Designing a nanobody against a Roadblock/LAMTOR2 protein

The target was a Roadblock/LAMTOR2 domain-containing protein from Pseudomonadota, possibly a single domain of it: MAGRVRSILRNLQASSAHIEACAVVTLDGLLIASVMSDEVNADRFAAMCASLLTLASRAAQEIARGDLRQIILDGSEGQMLLTHAGGCGVLAVAGRPTAQLGKLILDARSTARELAELEG

The starting nanobody, numbered sequentially along its chain, was: QVQLVETGGGLVQPGGSLKLSCAASGSTSGIFGMGWYRQAPGKQRELVATMFSLGITYSEDSVKGRFTISRDNAKNTVYLQMNSLKPEDTAVYYCNADGAGYSLLDYWGQGTQVTVSS

The two are predicted to dock like this:
């Protein structure tokens, strides 16, 4: 499972020069696979991603926004997307400052569909 | 279920224009994004342009500046305005709708032929 997930993530990064990092984490906050800098603490990052998605989902329900579609983190050094990846859990995709947000969303959604197919 | 119906294809001379329409019907409240792909004979289907629910768009470099995607939310319809058409734009154009939330299914129309030739 982890090897297939990592292959999908490497293909995502290889197909888009504007993607800086990506990871798949469980809803419990455990890292399944990542393509990211060694300077990032991967276990802490995974826990943060899972917590963000859970809290955002609860916030969306609290004010009647329905099911959470995605989280967009708009930082001074670029954007990061968090989205569901089916049974694999959470997909995180970080773009370089030059990345177009629409391309990041497109790539993340396509990758999430590919990850969801691994369960079946 | 979502059904997608494309219209607006046809035969046009190089430099001409066409406007494609894709109307969505059925369970449309779950649509996250809508867009256009195209497939020329013997080639893989490729993205042309897409629009997500927040109005965020993306277009492939080969069509930037020539094609414009737009949406009429009241009609659940997405449009592709194609200007300055070239012979290499000849293809079957497919509408795609991306499902929201935990639904990672997408939906495809039957396609509409666009032919650019003298």
């Amino acid at each position: 499972m982890a090897g297939r997930v990592r292959s999908i993530l490497r293909n995502l990064q290889a197909s888009s020069a504007h993607i800086e990092a990506c990871a798949v984490v469980t809803l419990d906050g455990l890292l399944i696979a990542s393509v990211m800098s060694d300077e990032v603490n991967a276990d802490r990052f995974a826990a943060m991603c899972a917590s963000l998605l859970t809290l955002a989902s609860r916030a969306a329900q609290e004010i009647a926004r329905g099911d959470l579609r995605q989280i967009i983190l708009d930082g001074s050094e670029g954007q990061m997307l968090l989205t569901h990846a089916g049974g694999c859990g959470v997909l995180a995709v970080a773009g370089r400052p030059t990345a177009q947000l629409g391309k990041l969303i497109l790539d993340a959604r396509s990758t999430a569909r590919e990850l969801a197919e691994l369960e079946g | 279920q979502v059904q997608l119906v494309e219209t607006g294809g046809g035969l046009v001379q190089p430099g001409g224009s066409l406007k494609l329409s894709c109307a969505a019907s059925g369970s449309t409240s779950g649509i996250f994004g809508m867009g256009w792909y195209r497939q020329a004979p013997g080639k893989q289907r490729e993205l042309v342009a897409t629009m997500f629910s927040l109005g965020i768009t993306y277009s492939e470099d080969s069509v930037k500046g020539r094609f414009t995607i737009s949406r009429d939310n009241a009609k659940n319809t997405v449009y592709l305005q194609m200007n300055s058409l070239k012979p290499e734009d000849t293809a079957v154009y497919y509408c795609n709708a991306d499902g929201a939330g935990y639904s990672l299914l997408d939906y495809w129309g039957q396609g509409t032929q666009v032919t650019v030739s003298s």

All structures and outcomes here are computed predictions, and none has been tested experimentally.

1. F32→Y, in the binder's CDR1, had no predicted effect on binding. The original phenylalanine lay against target R69, Q70, I105 and R109. Tyrosine kept all of those contacts and added a hydrogen bond to Q70, while binder D98 settled closer against target R109. An exposed hydrogen bond often only replaces one made to water, which may be why this one bought nothing. The starting design remained the incumbent.

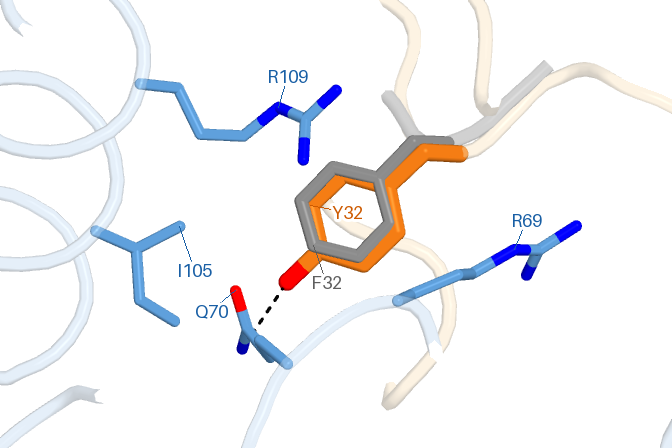
F32→Y beside target R69, Q70, I105 and R109, with the old side chain in gray, the new one in orange and the target's residues in blue. In every panel, a dashed line is a polar contact in that particular model; some don't hold up in repeat predictions, and the text doesn't count them.

2. The next variant combined S29→R in CDR1, Y58→L in CDR2 and S103→N in CDR3, and it was predicted to bind more weakly than the incumbent. The two serines had only grazed the target, at R69 and R109 respectively, whereas binder Y58 had covered target Q100, G102, K103 and L106. The variant could not be placed reliably on the target, so there were no new contacts to read. Losing the broad tyrosine ring might have hurt, as might putting an arginine near target R69, but no single substitution could be blamed. All three were dropped.

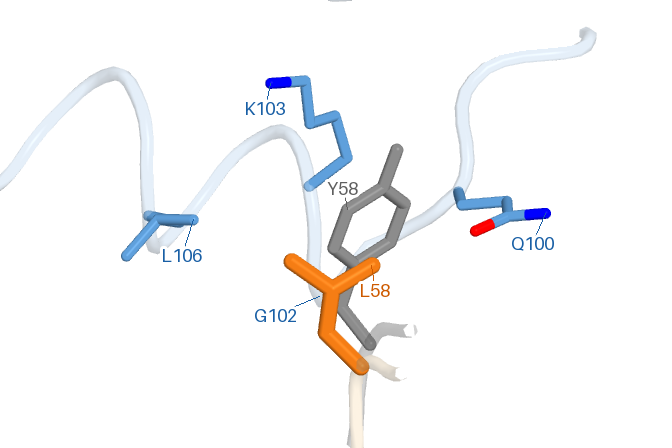
Y58→L, shown with target Q100, G102, K103 and L106.

3. The L104→Y variant, altered in CDR3, was predicted to bind the target about as well as the incumbent. The binder's leucine had rested on target A85, at the end of a strand, and on A112 and R113 in the adjacent helix. Tyrosine left A85, lay along R109, A112 and R113, and hydrogen-bonded to the backbone of H84, while its own backbone bonded to R113. The site evidently had room for a larger, more polar residue, but the trade looked even and leucine stayed.

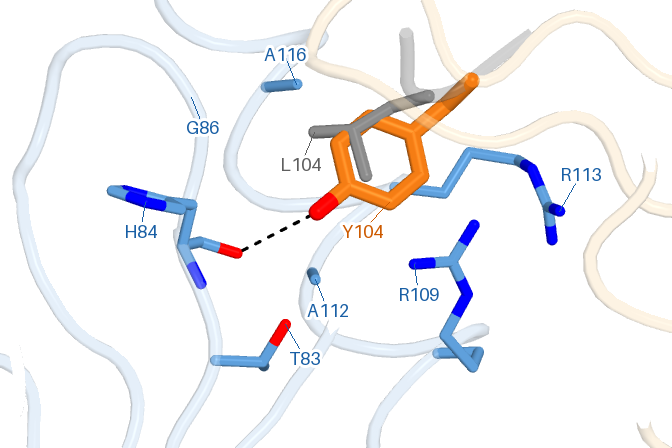
L104→Y among target residues including H84, R109, A112 and R113.

4. A100→R, when placed in the incumbent's CDR3, left predicted binding where it was. Alanine had sat against target R69, and arginine instead reached target D67 to form a salt bridge. Meanwhile, binder Y102 lost its hydrogen bond to target H84. That loss may have cancelled the gain, as may the cost of tying down a long, positive side chain near the target's own arginines. The substitution was not kept.

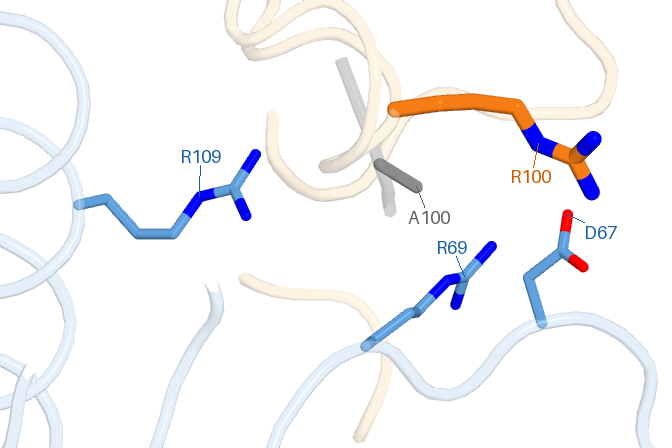
A100→R near target D67, R69 and R109.

5. In the predictions, D98→L in CDR3 appeared to be neutral. The aspartate had formed salt bridges with target R109 and R113, and leucine replaced both with simple packing against R109. The surroundings adjusted: the backbones of binder L104 and L105 hydrogen-bonded to R109, and binder T50 met target L106, while binder F32 lost touch with R109 and binder L104 with target A85. The new contacts may have made up for the missing charge, which was apparently dispensable in this design. The incumbent kept D98.

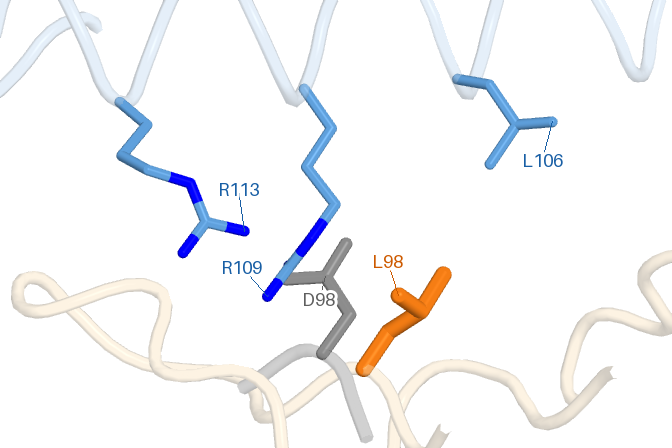
D98→L facing target L106, R109 and R113.

6. The L104→Q variant, modelled with the target, seemed no different as a binder. In place of leucine's contacts with target A85, A112 and R113, glutamine lay against A112, R113 and A116 and hydrogen-bonded to R109 and the backbone of H84. Binder Y102 again lost its hydrogen bond to H84. With leucine, tyrosine and glutamine all faring alike, this CDR3 position looked tolerant, perhaps because each could cover the same stretch of helix. The incumbent was unchanged.

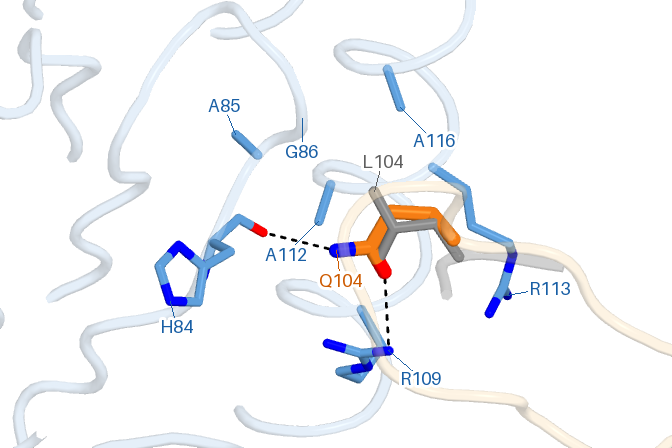
L104→Q with target H84, A85, R109, A112, R113 and A116.

7. D98→E was predicted to be strongly unfavorable. Aspartate had bridged target R109 and R113, but with glutamate, which has the same charge and one more methylene, no dependable binding pose emerged. Since uncharged leucine had been tolerated here, the loss of those salt bridges could not be the whole explanation. The longer side chain may have put its charge somewhere awkward or disturbed the base of CDR3, though there were no contacts to confirm this. The substitution was discarded.

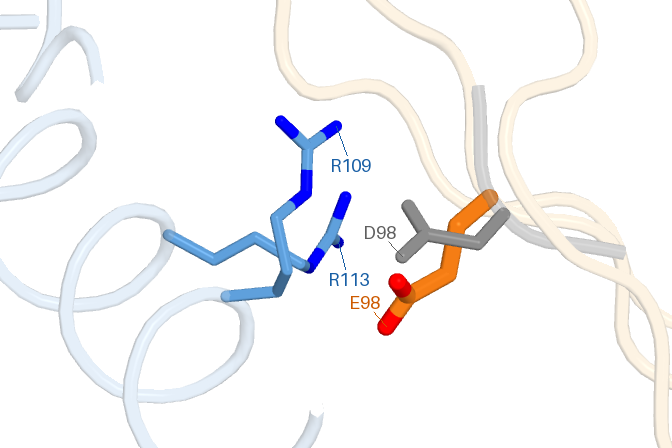
D98→E alongside target R109 and R113.

8. With F32→D in CDR1, the binder was predicted to bind far more strongly than the incumbent. Phenylalanine had offered only packing to target R69, Q70, I105 and R109. Aspartate gave up Q70 and I105 but stayed against both arginines and formed a salt bridge with each. Binder F52 and A100 also came into contact with R109, and binder T50 with target L106, although binder G99 lost its backbone hydrogen bond to R109. A negative charge between two positive side chains probably suited this spot much better than either aromatic ring had. This variant became the incumbent.

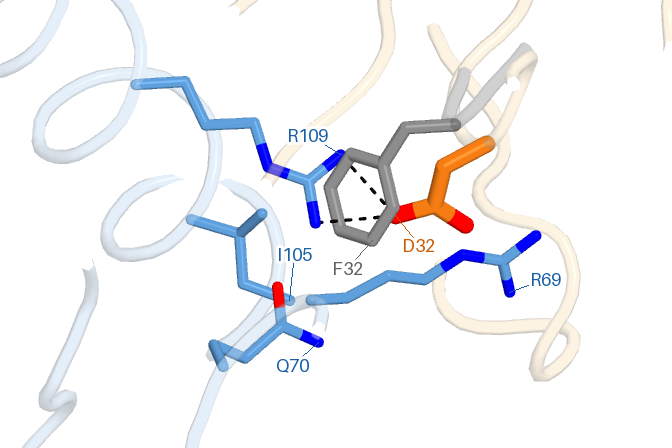
F32→D among target R69, Q70, I105 and R109.

9. The variant carrying S53→T in CDR2 with G99→V and Y102→T in CDR3 was predicted to bind the target better. In the incumbent, binder S53 only brushed target R69, and threonine made a hydrogen bond to it. Binder G99 had been at the margin of target R109, and valine found no lasting contact. Binder Y102 had leaned on target H84, whereas the smaller threonine kept that contact and also fitted against target D67, hydrogen-bonding to it through both side chain and backbone. Better polar pairing with the target's D67–R69 loop was a plausible cause, but the substitutions were not tested separately. All three were carried into the new incumbent.

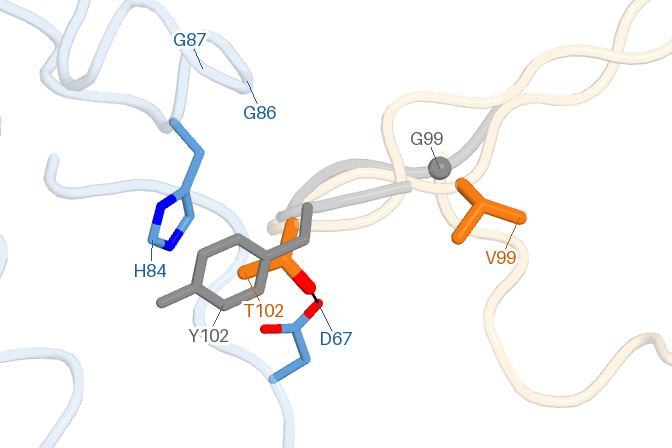
Y102→T and G99→V, shown with target D67, H84, G86 and G87.

10. Y58→H, introduced into the incumbent's CDR2, shifted predicted binding unfavorably. Tyrosine had lain over target Q100, G102 and K103, where a loop runs into a helix. Histidine hydrogen-bonded to Q100 and touched G102, K103 and L106, so the contacts alone did not explain the decline. Its smaller, more polar ring may simply have covered this surface less well. Tyrosine was retained.

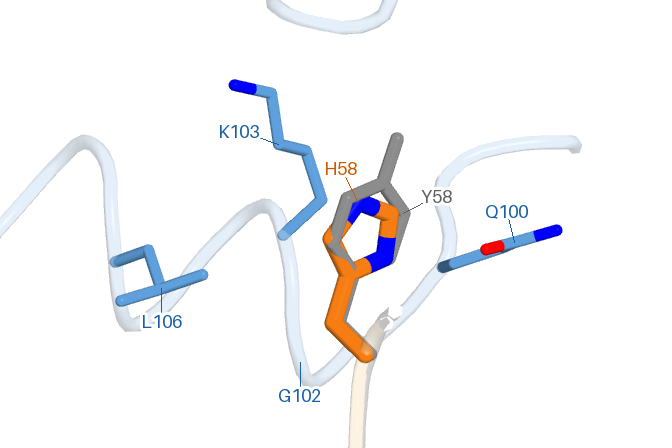
Y58→H against target Q100, G102, K103 and L106.

11. In the modelling, F52→V in CDR2 appeared to compromise binding. The phenylalanine had spanned target G102, I105, L106 and R109 along one face of the helix, and valine reached only I105. A glycine in a helix leaves a shallow hollow that a flat ring can cover, here bordered by hydrophobic side chains. Valine was probably too short to fill it, and the incumbent stood.

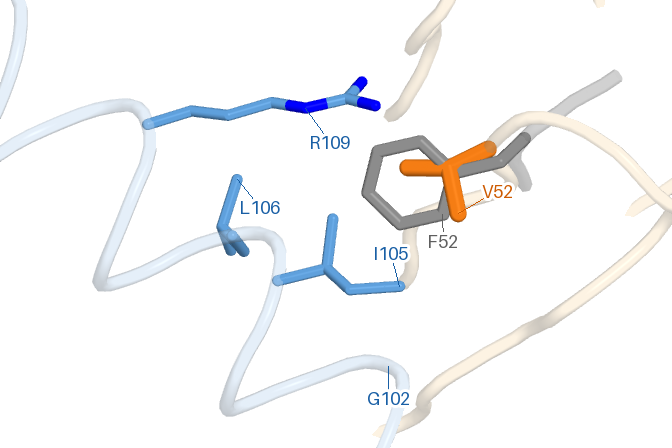
F52→V facing target G102, I105, L106 and R109.

12. The F52→W variant, modelled in the complex, seemed a weaker binder than the incumbent. Tryptophan kept phenylalanine's contacts with target I105 and L106 and hydrogen-bonded to the backbone of G102, but it no longer touched R109. Binder L47 and D98 gained packing against target K103 and R109 respectively, while binder D32 lost its salt bridge to R69 and its close fit against R109. The larger ring may have nudged the interface out of register. Taken with the valine result, this suggested a site sized for phenylalanine, which stayed.

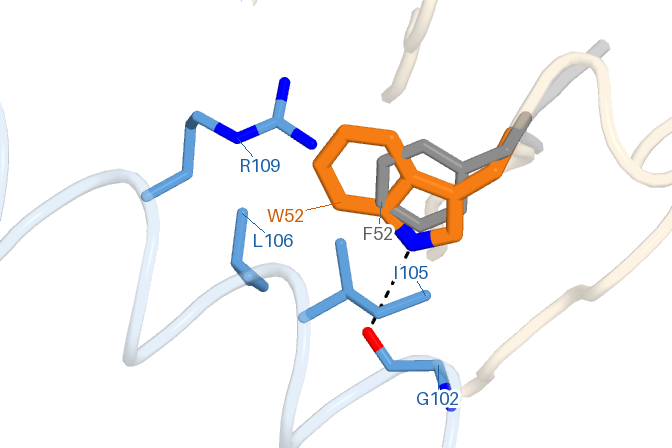
F52→W beside target G102, I105, L106 and R109.

13. G101→L in CDR3 was strongly unfavorable in the prediction. The binder's glycine had just skimmed target D67, L68, R69 and H84, and leucine made fuller contact with the first three. However, binder D98 lost its salt bridge to target R109, binder A100 came away from R69, and binder T102 lost its backbone hydrogen bond to D67. Glycine probably let CDR3 bend or approach the target in a way that leucine could not, so the added packing came at its neighbors' expense. The substitution was dropped.

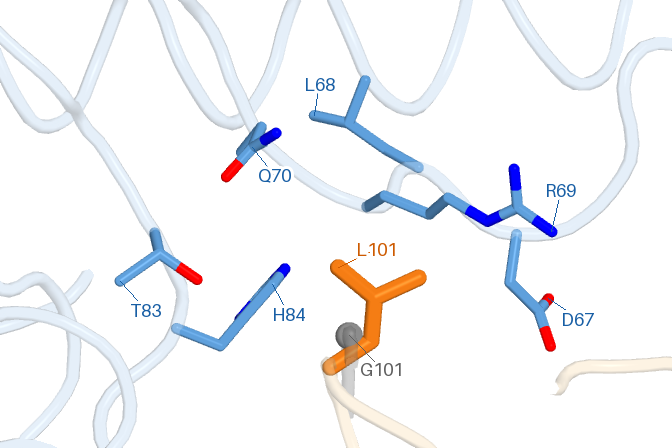
G101→L near target D67, L68, R69 and H84.

14. With D32→T in CDR1, the binder was expected to bind far more weakly than the incumbent. Aspartate had paired with both target R69 and R109, whereas neutral threonine merely touched R69. The losses spread as binder F52 parted from R109, binder T53 lost its hydrogen bond to R69, and binder T102 lost its backbone bond to target D67. Being small and polar was evidently not enough here. The charge seemed to matter, perhaps by holding the two arginines where other binder residues could use them, and D32 was kept.

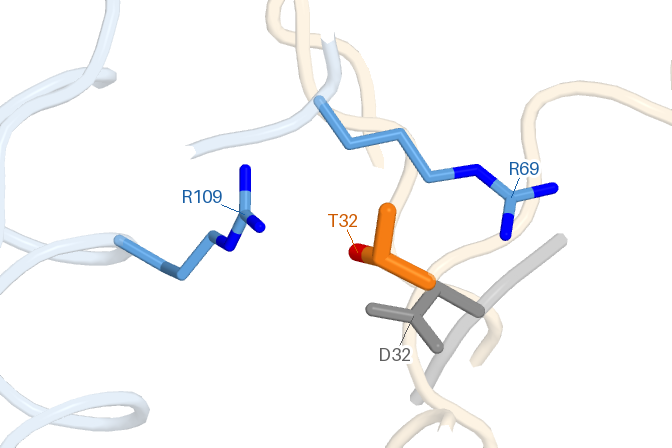
D32→T with target R69 and R109.

15. The A100→P variant, changed in CDR3, was predicted to bind the target better. Proline lay against target R69 and R109, just as alanine had. Elsewhere, binder L104 gained contact with target H84 and binder D98 lost its salt bridge to R113, so the contacts gave no clear reason for the gain. Proline restricts the backbone and may have steadied the loop in its bound shape, which the flexible arginine tried in an earlier design would not have done. This variant became the incumbent.

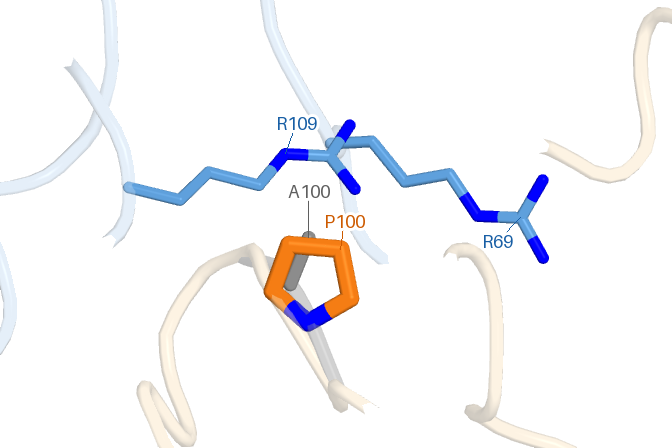
A100→P beside target R69 and R109.

16. D32→N in CDR1, together with T57→R and Y58→G in CDR2, shifted predicted binding sharply for the worse. Binder D32 had bridged target R69 and R109, T57 had only grazed target G102, and Y58 had covered target Q100, G102, K103 and L106. No trustworthy pose was found for the variant. Removing both the charge and the ring fitted the earlier single-substitution losses at those positions, but the damage could not be divided among the three changes. None was kept.

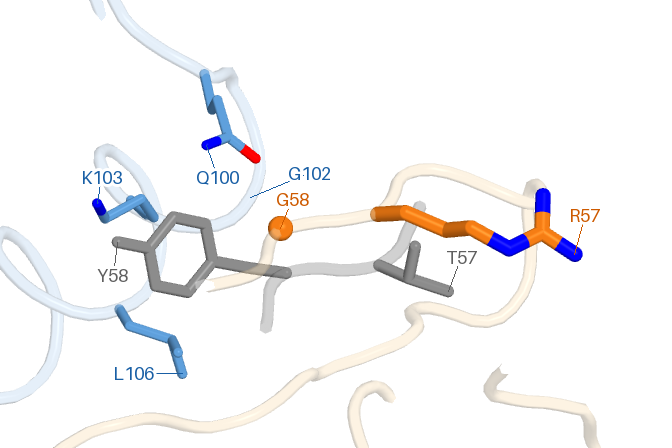
Y58→G and T57→R, shown with target Q100, G102, K103 and L106.

The best design overall was variant 15, carrying F32→D, S53→T, G99→V, A100→P and Y102→T. It had a confidently modelled interface and was predicted to bind far better than the starting nanobody.

Its sequence was: QVQLVETGGGLVQPGGSLKLSCAASGSTSGIDGMGWYRQAPGKQRELVATMFTLGITYSEDSVKGRFTISRDNAKNTVYLQMNSLKPEDTAVYYCNADVPGTSLLDYWGQGTQVTVSS

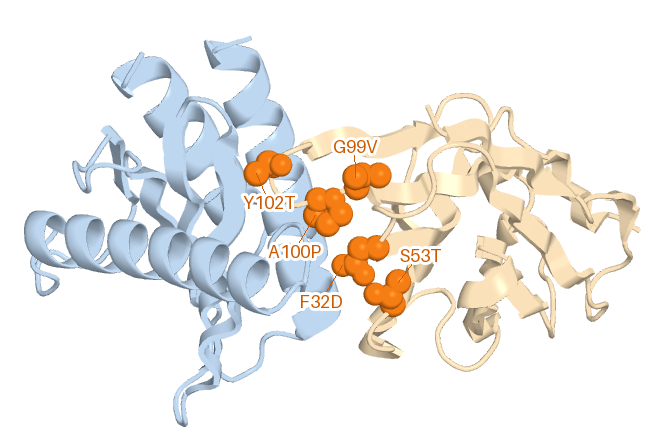
The whole final complex, with the target in pale blue, the binder in pale orange and the side chains that differ from the start as orange spheres.

Above all, the predictions favored a binder that met target R69 and R109 with a negative charge, supplied by aspartate at binder position 32. Along the target helix from G102 to L106, they favored aromatic cover of the right size, with phenylalanine at binder position 52 and tyrosine at 58. Beside the target's D67–R69 loop, they favored proline at binder position 100 and glycine at 101. Hydrogen-bonding threonines at 53 and 102 also belonged to the preferred design, though they were only tested together with valine at 99.

Binder D98 and D106 paired with target R109 and R113 respectively in the final model, but position 98 had accepted leucine in the starting design, and position 104 had accepted tyrosine or glutamine. The changes to avoid, by these predictions, were removing the charge at binder position 32, shrinking or enlarging the ring at 52, replacing the tyrosine at 58, lengthening the acid at 98 and adding bulk at 101.